The target is a bacterial YCII-related domain-containing protein.

Target sequence: MIKYLVLAMRTPAWSDAAIEPHRQWLAAVREAGQLDCTGRFPDGSGGAYVVLAENLDAARELVFTDPIHTSGASDLTIYEWEITG

Starting nanobody binder, numbered sequentially rather than by an antibody scheme: QLQLVESGGGLVQAGGSLRLSCTASGRTDSMGWFRQGPGKEREFVALILSRSGTTYYADSVKGRFTISRDNAKNTLYLQMNSLKSEDTAVYYCAALYADEGGNEYYYYWGKGTRVTVSS

Predicted structure:
């Protein structure tokens, strides 16, 4: 499994209504053993999380189902992330 | 223009079972179920990935609900067992569609099917 860093940056269409379904989705991904870590940016601009997937296509197929994105609340950017530290 | 049509909702007593279906008008990638109860925000229920067939469930339904799909029929299912009053909601089908180049992803919602669980 490869690590993929996901940046979730808020859009002008942000709504707090996206938070709970996003947390539920993250919990399900964690239960599947595919969530490494999560975090938020204290300035309120967004957050990031790390998922485990076989390749970039698999990561996109999972990550773009995230309610934080499908609601329009955040734009997601995905990077393959090799840990060096 | 992908269209998703849910069916199978209805009134059922607590402890009972229902099976929801969602037929897509064409090819989909990952598909899932969401629900919105009275006075609540829409919440995640279940997801199935198109490539691996891996399934994901919200904690509130795990062990009671089973998501599955029939690719030949472009149909997603949600088997709901041991229903509780808190499962009362409108259930929405959702689907991810990747364009042929794989560079753009689109997300589509169905109109919903109502499930009412009586005590």
């Amino acid at each position: 499994m490869i690590k993929y860093l996901v940046l979730a940056m808020r859009t002008p269409a942000w709504s707090d209504a996206a938070i709970e379904p996003h947390r539920q989705w993250l919990a399900a991904v964690r239960e599947a053993g595919q969530l490494d870590c999560t975090g938020r940016f204290p300035d309120g601009s967004g957050g990031a999380y790390v998922v485990l997937a076989e390749n970039l296509d698999a990561a996109r197929e999972l990550v773009f189902t995230d309610p934080i994105h499908t609601s329009g609340a955040s734009d997601l950017t995905i990077y393959e992330w090799e840990i060096t530290g | 223009q992908l269209q998703l049509v849910e069916s199978g909702g209805g009134l059922v007593q607590a402890g009972g079972s229902l099976r929801l279906s969602c037929t897509a008008s064409g090819r989909t990638d990952s598909m899932g179920w969401f629900r919105q109860g009275p006075g609540k925000e829409r919440e995640f229920v279940a997801l199935i990935l198109s490539r691996s067939g891996t399934t994901y469930y919200a904690d509130s339904v795990k062990g009671r609900f089973t998501i599955s799909r029939d690719n030949a029929k472009n149909t997603l299912y949600l088997q709901m067992n041991s229903l509780k009053s808190e499962d009362t909601a409108v259930y929405y089908c959702a689907a991810l569609y990747a364009d042929e180049g794989g560079n753009e992803y689109y997300y589509y919602w169905g109109k919903g099917t109502r499930v009412t669980v009586s005590s």

All structures and outcomes described here are computed predictions, and none has been measured experimentally.

## Trial 1: p.Glu100Pro

Once the swap p.Glu100Pro is made in the binder, the predicted interaction with the target is severely undermined. Glu100 lies in CDR3, the third binding loop, and has no stable target contact, yet the proline variant cannot be placed reliably on the target. Contacts do not explain this, although proline restricts the backbone and may distort the loop. The starting design remains the best design so far.

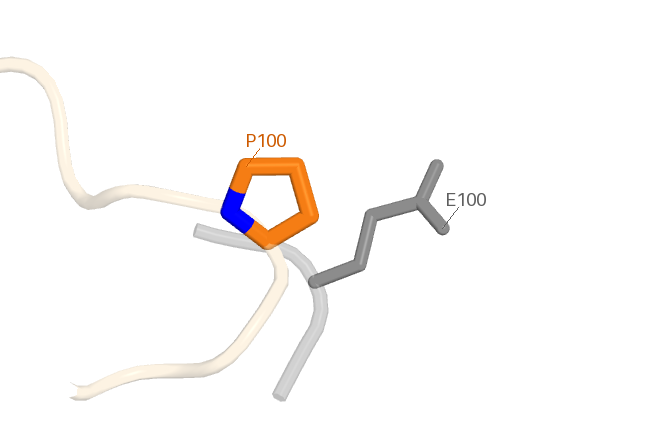
Close-up of p.Glu100Pro, with the old side chain gray and the new one orange; target residues, blue in these close-ups, are too distant to appear here. Each close-up shows one of several predicted models, with close polar atoms joined by dashes; some don't hold up in repeat predictions, and the text doesn't count them.

## Trial 2: p.Ser50Trp

For p.Ser50Trp, the predicted verdict is strongly destabilizing for binding. Binder Ser50, in CDR2, hydrogen-bonds to target Glu61 through both backbone and side chain. With tryptophan, no dependable binding arrangement emerges, perhaps because the large, rigid ring cannot fit beside the target helix. The swap is dropped.

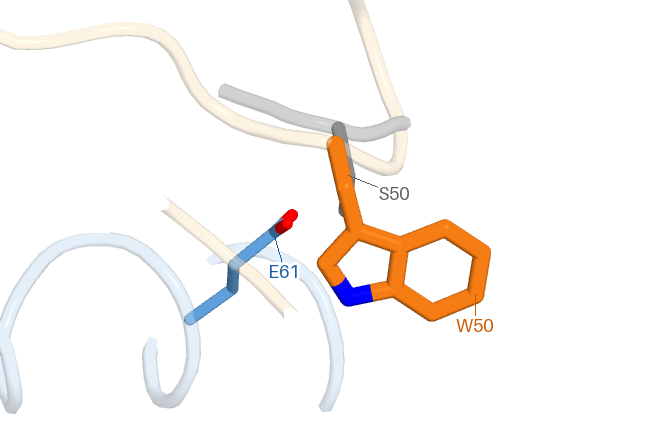
The p.Ser50Trp swap beside target Glu61.

## Trial 3: p.Ser50Lys

Relative to the best design so far, p.Ser50Lys is predicted to give a roughly equivalent binder. Lysine only grazes target Glu61, with neither the serine's hydrogen bonds nor a salt bridge. Binder Ser30 loses a hydrogen bond to the same glutamate, and binder Leu96 loses contact with target Glu61 and Thr65, while binder Lys62 gains packing against target Glu31. The Ser50 hydroxyl thus appears dispensable, and a flexible chain may find room where tryptophan cannot. The swap is not kept.

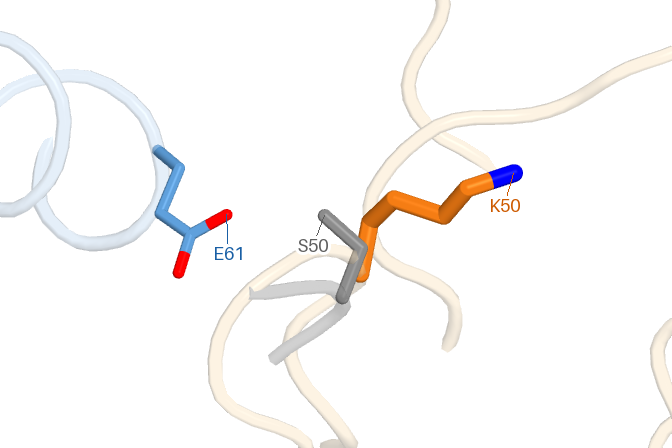
The p.Ser50Lys swap beside target Glu61.

## Trial 4: p.Tyr105Asn

The bottom line on p.Tyr105Asn is much poorer predicted binding. Tyr105, in the binder's CDR3, rests against target Arg60 and Phe64, both suitable partners for an aromatic ring. The small, polar asparagine probably cannot cover that surface, and the modelled complex becomes uncertain. Tyrosine stays.

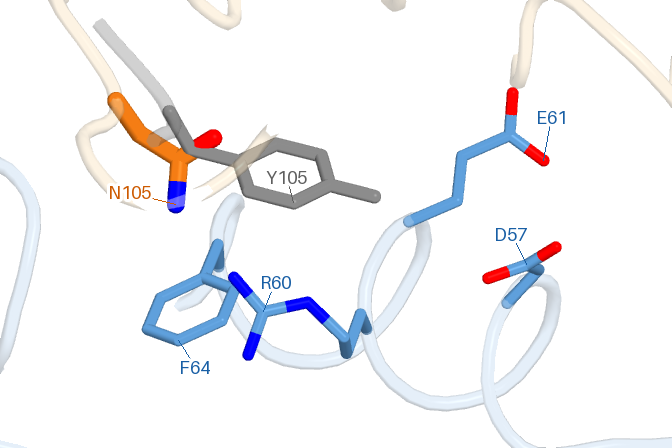
The p.Tyr105Asn swap with target Asp57, Arg60, Glu61 and Phe64.

## Trial 5: p.Leu49Ile, p.Tyr56Phe and p.Gly102Tyr

Carrying p.Leu49Ile, p.Tyr56Phe and p.Gly102Tyr, the binder is expected to be far weaker than the best design so far. Beforehand, binder Leu49 lies against target Glu61 and Leu62, and binder Gly102 brushes target Arg60. Binder Tyr56 covers target Ala28, Val29, Ala32, Gln34 and Leu62 and hydrogen-bonds to that glutamine.

The variant has no reliable placement. Phenylalanine lacks the bonding hydroxyl, isoleucine branches nearer the backbone, and replacing glycine costs flexibility. Any of these could contribute, and none of the swaps is kept.

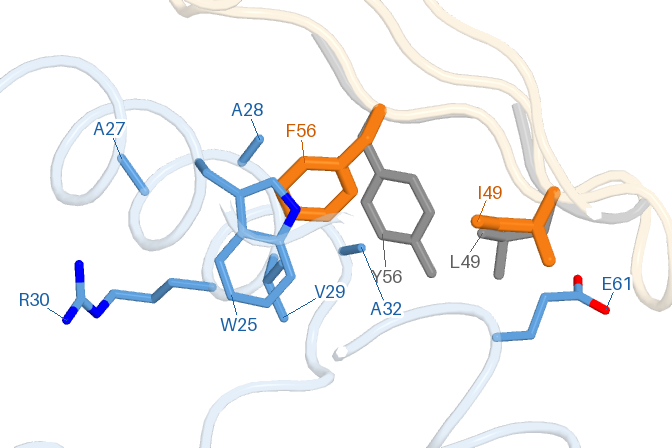
The p.Tyr56Phe and p.Leu49Ile swaps, overlaid on the earlier design's pose, with target residues including Trp25, Ala28, Val29, Ala32 and Glu61.

## Trial 6: p.Tyr105Glu

The variant p.Tyr105Glu shows a large loss of predicted affinity. The binder again gives up the ring that meets target Arg60 and Phe64, and no convincing complex results. Glutamate could in principle pair with the arginine, but target Asp57 and Glu61 may repel it. Together with the asparagine result, this suggests that the position needs a broad packing surface. The swap is discarded.

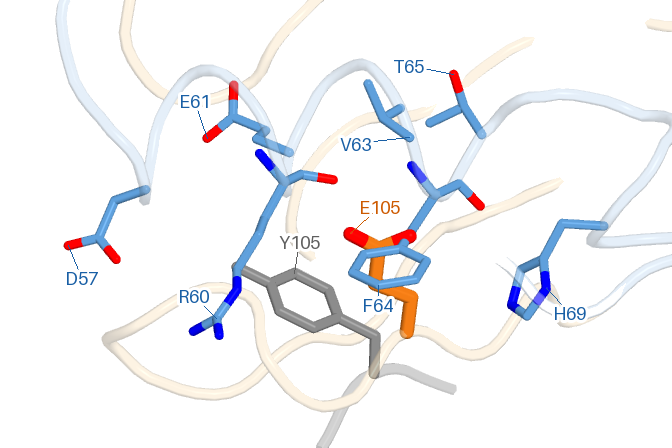
The p.Tyr105Glu swap, overlaid on the earlier design's pose, with target residues including Asp57, Arg60, Glu61 and Phe64.

## Trial 7: p.Ser50Gly, p.Tyr97Ala and p.Glu100Pro

Once p.Ser50Gly, p.Tyr97Ala and p.Glu100Pro are made, the modelled interaction is greatly weakened. Of these binder residues, only Ser50 consistently touches the target, at Glu61, and the variant's own contacts cannot be assigned. The proline is already damaging alone and may be sufficient here, so little can be inferred about the other swaps. The set is not carried forward.

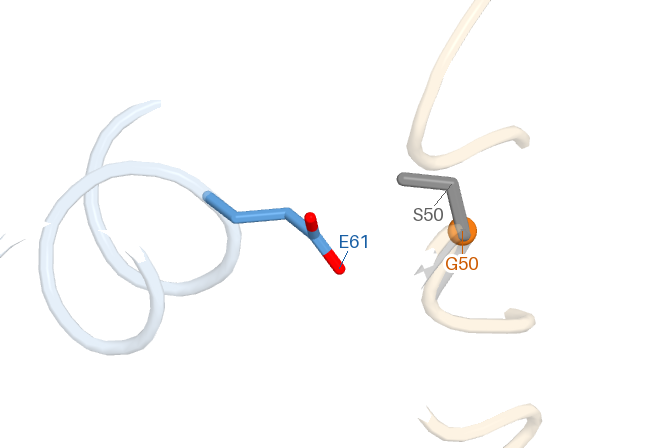
The p.Ser50Gly swap, overlaid on the earlier design's pose, with target Glu61.

## Trial 8: p.Tyr56Phe, p.Tyr105Gly and p.Tyr107Trp

For p.Tyr56Phe, p.Tyr105Gly and p.Tyr107Trp together, the computed verdict is strongly destabilizing for binding. The binder loses the hydroxyl that bonds to target Gln34 and the ring that meets target Arg60 and Phe64, while the ring facing target Thr65 and Thr70 grows larger. No well-defined complex is obtained. Earlier swaps at binder position 105 make the glycine a plausible cause, but this trial does not isolate it. All three tyrosines stay.

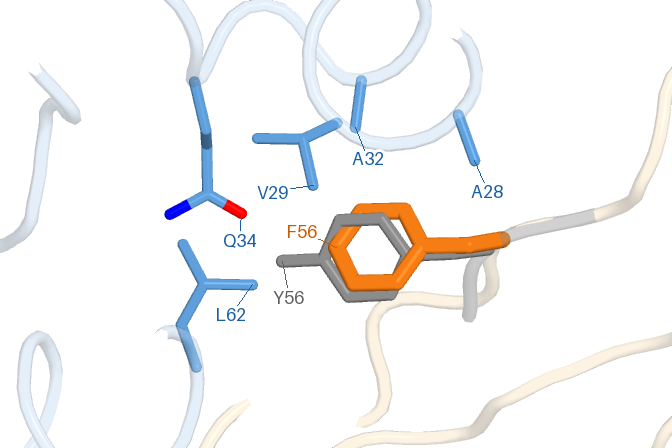
The p.Tyr56Phe swap with target Ala28, Val29, Ala32, Gln34 and Leu62.

## Trial 9: p.Arg51Gly

Relative to the best design so far, p.Arg51Gly makes a much poorer predicted binder. Binder Arg51, in CDR2, leans on target Glu61 and hydrogen-bonds to it through the backbone. With glycine, the binder's position becomes unclear. The swap removes packing surface and a positive charge near an acidic residue, and may also loosen the loop. Arginine is retained.

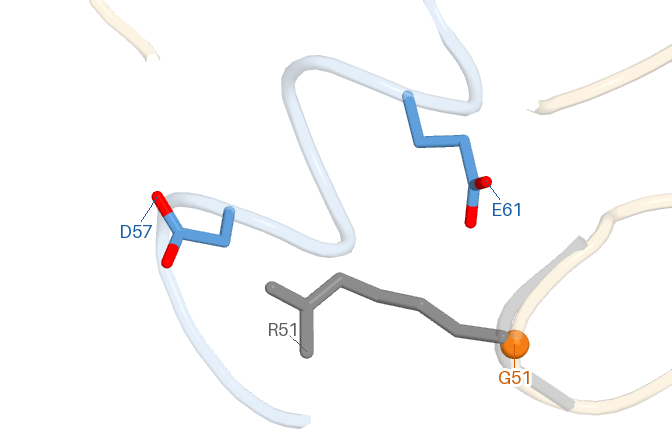
The p.Arg51Gly swap with target Asp57 and Glu61.

## Trial 10: p.Leu49Phe, p.Arg51His and p.Leu96Met

The overall result of p.Leu49Phe, p.Arg51His and p.Leu96Met is far poorer predicted binding. Each original binder residue touches target Glu61, with Leu49 also reaching target Leu62 and Leu96 reaching target Phe64 and Thr65. The variant yields no trustworthy arrangement. Added bulk, reduced positive charge or altered shape could each disturb this patch, but their effects cannot be separated. None is adopted.

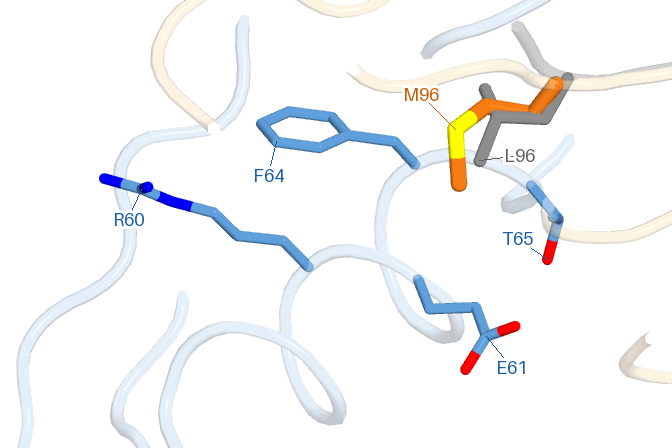
The p.Leu96Met swap with target Arg60, Glu61, Phe64 and Thr65.

## Trial 11: p.Ser30Thr

Carrying p.Ser30Thr, the binder is predicted to be much weaker than the best design so far. Binder Ser30, in CDR1, hydrogen-bonds to the backbone and side chain of target Glu61. Threonine keeps a hydroxyl, yet the variant cannot be positioned with confidence. Its extra methyl group may crowd a closely fitting site. The swap is dropped.

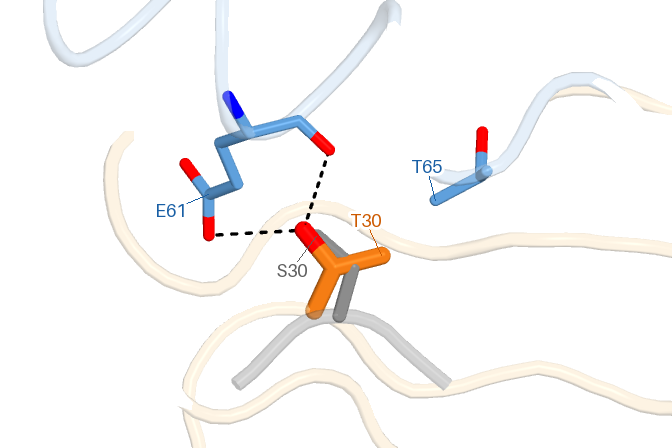
The p.Ser30Thr swap with target Glu61 and Thr65.

## Trial 12: p.Leu96Tyr

The variant p.Leu96Tyr shows a gain in predicted affinity. Near the start of the binder's CDR3, leucine contacts target Glu61, Phe64 and Thr65, whereas tyrosine lies against target Thr65 and Thr70. Binder Tyr107 gains a hydrogen bond to the backbone of target Thr70, and binder Lys62 adds packing against target Glu31. Binder Ser30 loses its bond to the backbone of target Glu61.

The longer aromatic side chain may better suit the partly polar threonine surface. This variant becomes the best design so far.

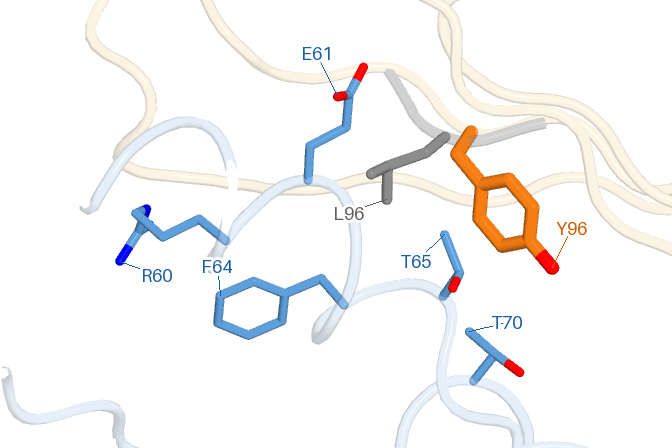
The p.Leu96Tyr swap with target Arg60, Glu61, Phe64, Thr65 and Thr70.

## Trial 13: p.Tyr97Ala

Once p.Tyr97Ala is made in the Tyr96 design, the predicted interaction is severely undermined. Binder Tyr97 has no persistent target contact, yet the alanine variant lacks a reliable binding geometry. The contacts offer no explanation, though the ring may support CDR3 from within the binder. Tyr97 stays.

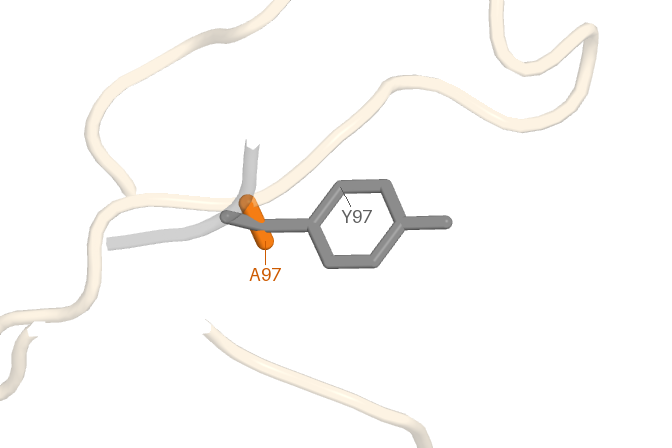
The p.Tyr97Ala swap, with no target residue near enough to draw.

## Trial 14: p.Asp29Tyr

For p.Asp29Tyr, the predicted verdict is stabilizing for binding. Neither aspartate nor tyrosine at this CDR1 position makes lasting contact with the target. The contact gained is elsewhere, a hydrogen bond from the backbone of binder Gly101 to target Asp57. The benefit may be indirect, through loop positioning or the removal of a negative charge near an acidic surface. The swap joins p.Leu96Tyr in the best design so far.

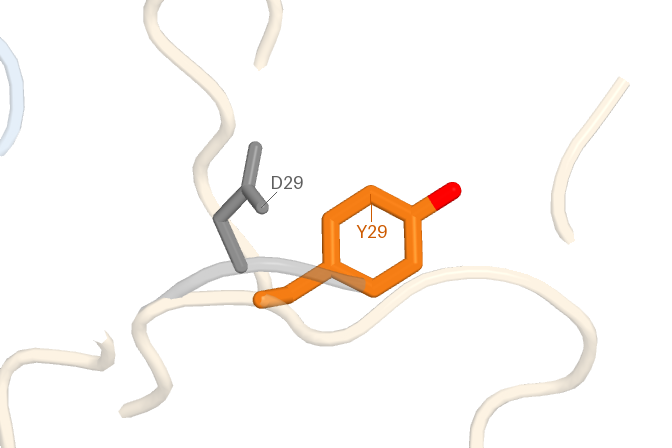
The p.Asp29Tyr swap, with no target residue close enough to show.

## Trial 15: p.Ala98Arg

Relative to the best design so far, p.Ala98Arg is predicted to make a far poorer binder. Binder Ala98, in CDR3, sits against target Arg60, whereas the new arginine only skims target Asp57. Binder Gly101 loses its hydrogen bond to that aspartate, and binder Glu43 loses its packing against target Gln24. In this setting, the long, charged side chain seems to disturb the loop without finding a salt-bridge partner. The swap is not kept.

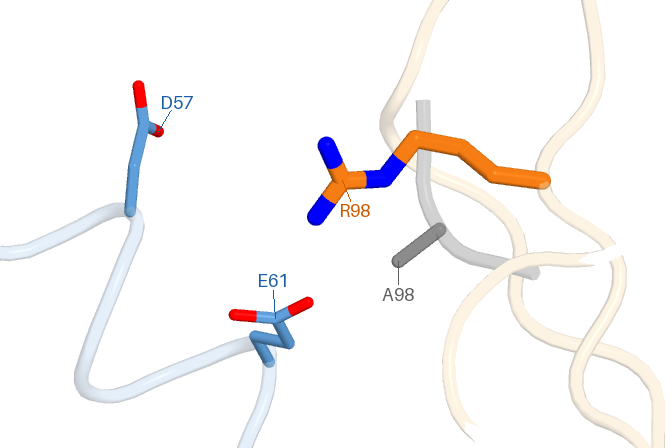
The p.Ala98Arg swap, with the old binder overlaid on the new pose, beside target Asp57 and Glu61.

## Trial 16: p.Ser30Ala

The bottom line on p.Ser30Ala is poorer predicted binding. The serine's hydrogen bond to target Glu61 disappears, and alanine makes only marginal contact with target Thr65. That glutamate also loses packing from binder Leu49 and a hydrogen bond from binder Ser50, although binder Tyr29 now rests against it. Binder Glu43 trades packing for a hydrogen bond at target Gln24.

The penalty is milder than that of threonine in the starting design, consistent with a site that prefers small residues. The best design so far is unchanged.

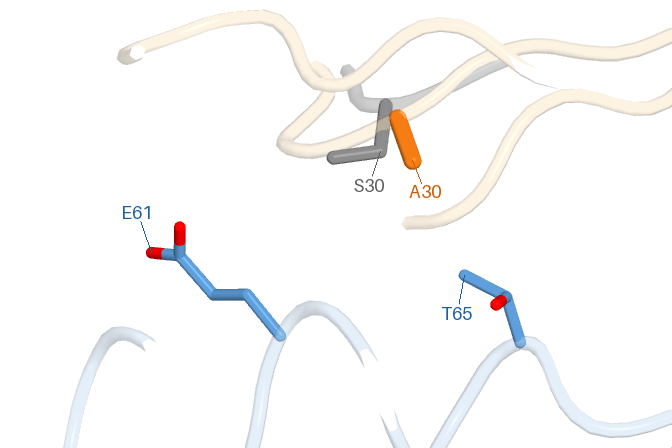
The p.Ser30Ala swap with target Glu61 and Thr65.

## Trial 17: p.Ser30Ala, p.Ala98Arg and p.Tyr107Val

Carrying p.Ser30Ala, p.Ala98Arg and p.Tyr107Val, the binder is expected to be stronger than the best design so far. Binder Arg98 now forms a salt bridge with target Glu61, replacing the alanine's contact with target Arg60. Binder Val107 keeps the packing against target Thr70 but lacks the tyrosine's hydrogen bond to its backbone. Binder Ala30 again gives up the bond to target Glu61 and just brushes target Thr65.

Elsewhere, binder Tyr29 settles against target Glu61 and hydrogen-bonds to the backbone of target Phe64. The glutamate loses packing from binder Leu49, a hydrogen bond from binder Ser50 and the backbone bond from binder Arg51.

Two of these swaps are unfavorable alone, so their effects depend on context. Smaller side chains at binder positions 30 and 107 may let the loops shift so that arginine reaches the glutamate. However, p.Tyr107Val is never tested alone and cannot be given the credit. All three swaps are kept.

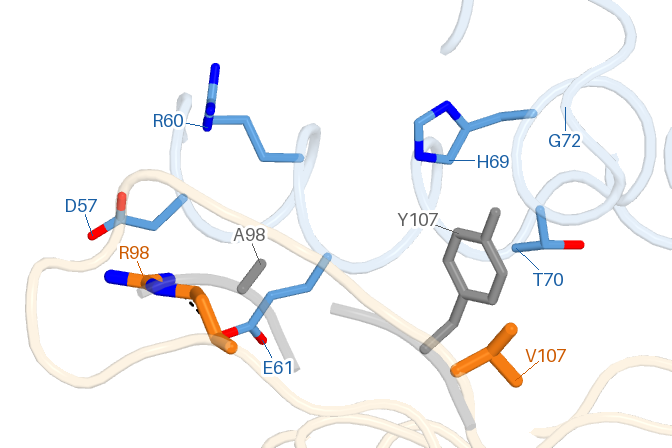
The p.Tyr107Val and p.Ala98Arg swaps with target Asp57, Arg60, Glu61, His69, Thr70 and Gly72.

## The overall best design

The best design comes from trial 17 and carries p.Asp29Tyr, p.Ser30Ala, p.Leu96Tyr, p.Ala98Arg and p.Tyr107Val. Its predicted binding is far better than that of the starting design, and its interface is modelled with confidence.

Final sequence: QLQLVESGGGLVQAGGSLRLSCTASGRTYAMGWFRQGPGKEREFVALILSRSGTTYYADSVKGRFTISRDNAKNTLYLQMNSLKSEDTAVYYCAAYYRDEGGNEYYVYWGKGTRVTVSS

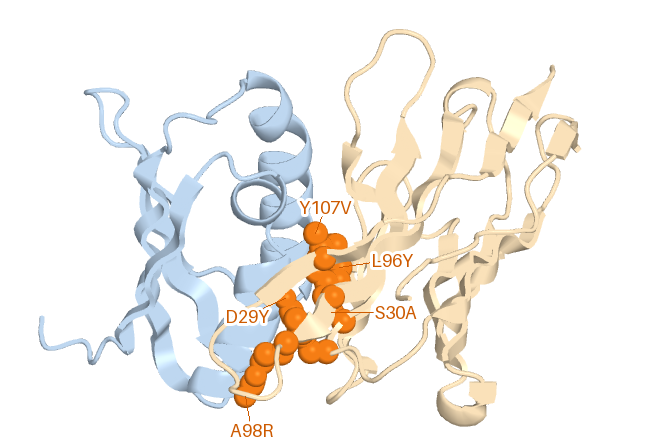
The whole final complex, with the target pale blue, the binder pale orange and the side chains that differ from the start as orange spheres.

## What the target wants from a binder

The predictions favor positive charge and aromatic packing around the helical target residues Arg60, Glu61 and Phe64. Binder Arg51 and Arg98 form salt bridges with the glutamate, while binder Tyr29 and Tyr105 combine packing with hydrogen bonds. At target Thr65 and Thr70, tyrosine is favored over leucine at binder position 96. Binder Arg98 is favored only in the combination with Ala30 and Val107, so these are best transferred together.

The binder's framework supplies the remaining surface. Its aromatic Phe44 and Tyr56 cover the target patch around Trp25, Ala28 and Val29, its Phe34 and Leu47 meet target Pro67 and Thr65 respectively, and its Lys62 pairs with target Glu31. These contacts appear in both the starting and final designs, though none is tested in isolation.

Within the binder, the predictions disfavor threonine at position 30, tryptophan at 50, glycine at 51 and smaller polar replacements for Tyr105. They also disfavor trimming Tyr97 to alanine or placing proline at 100, so a loop residue without target contacts should not be assumed free to change.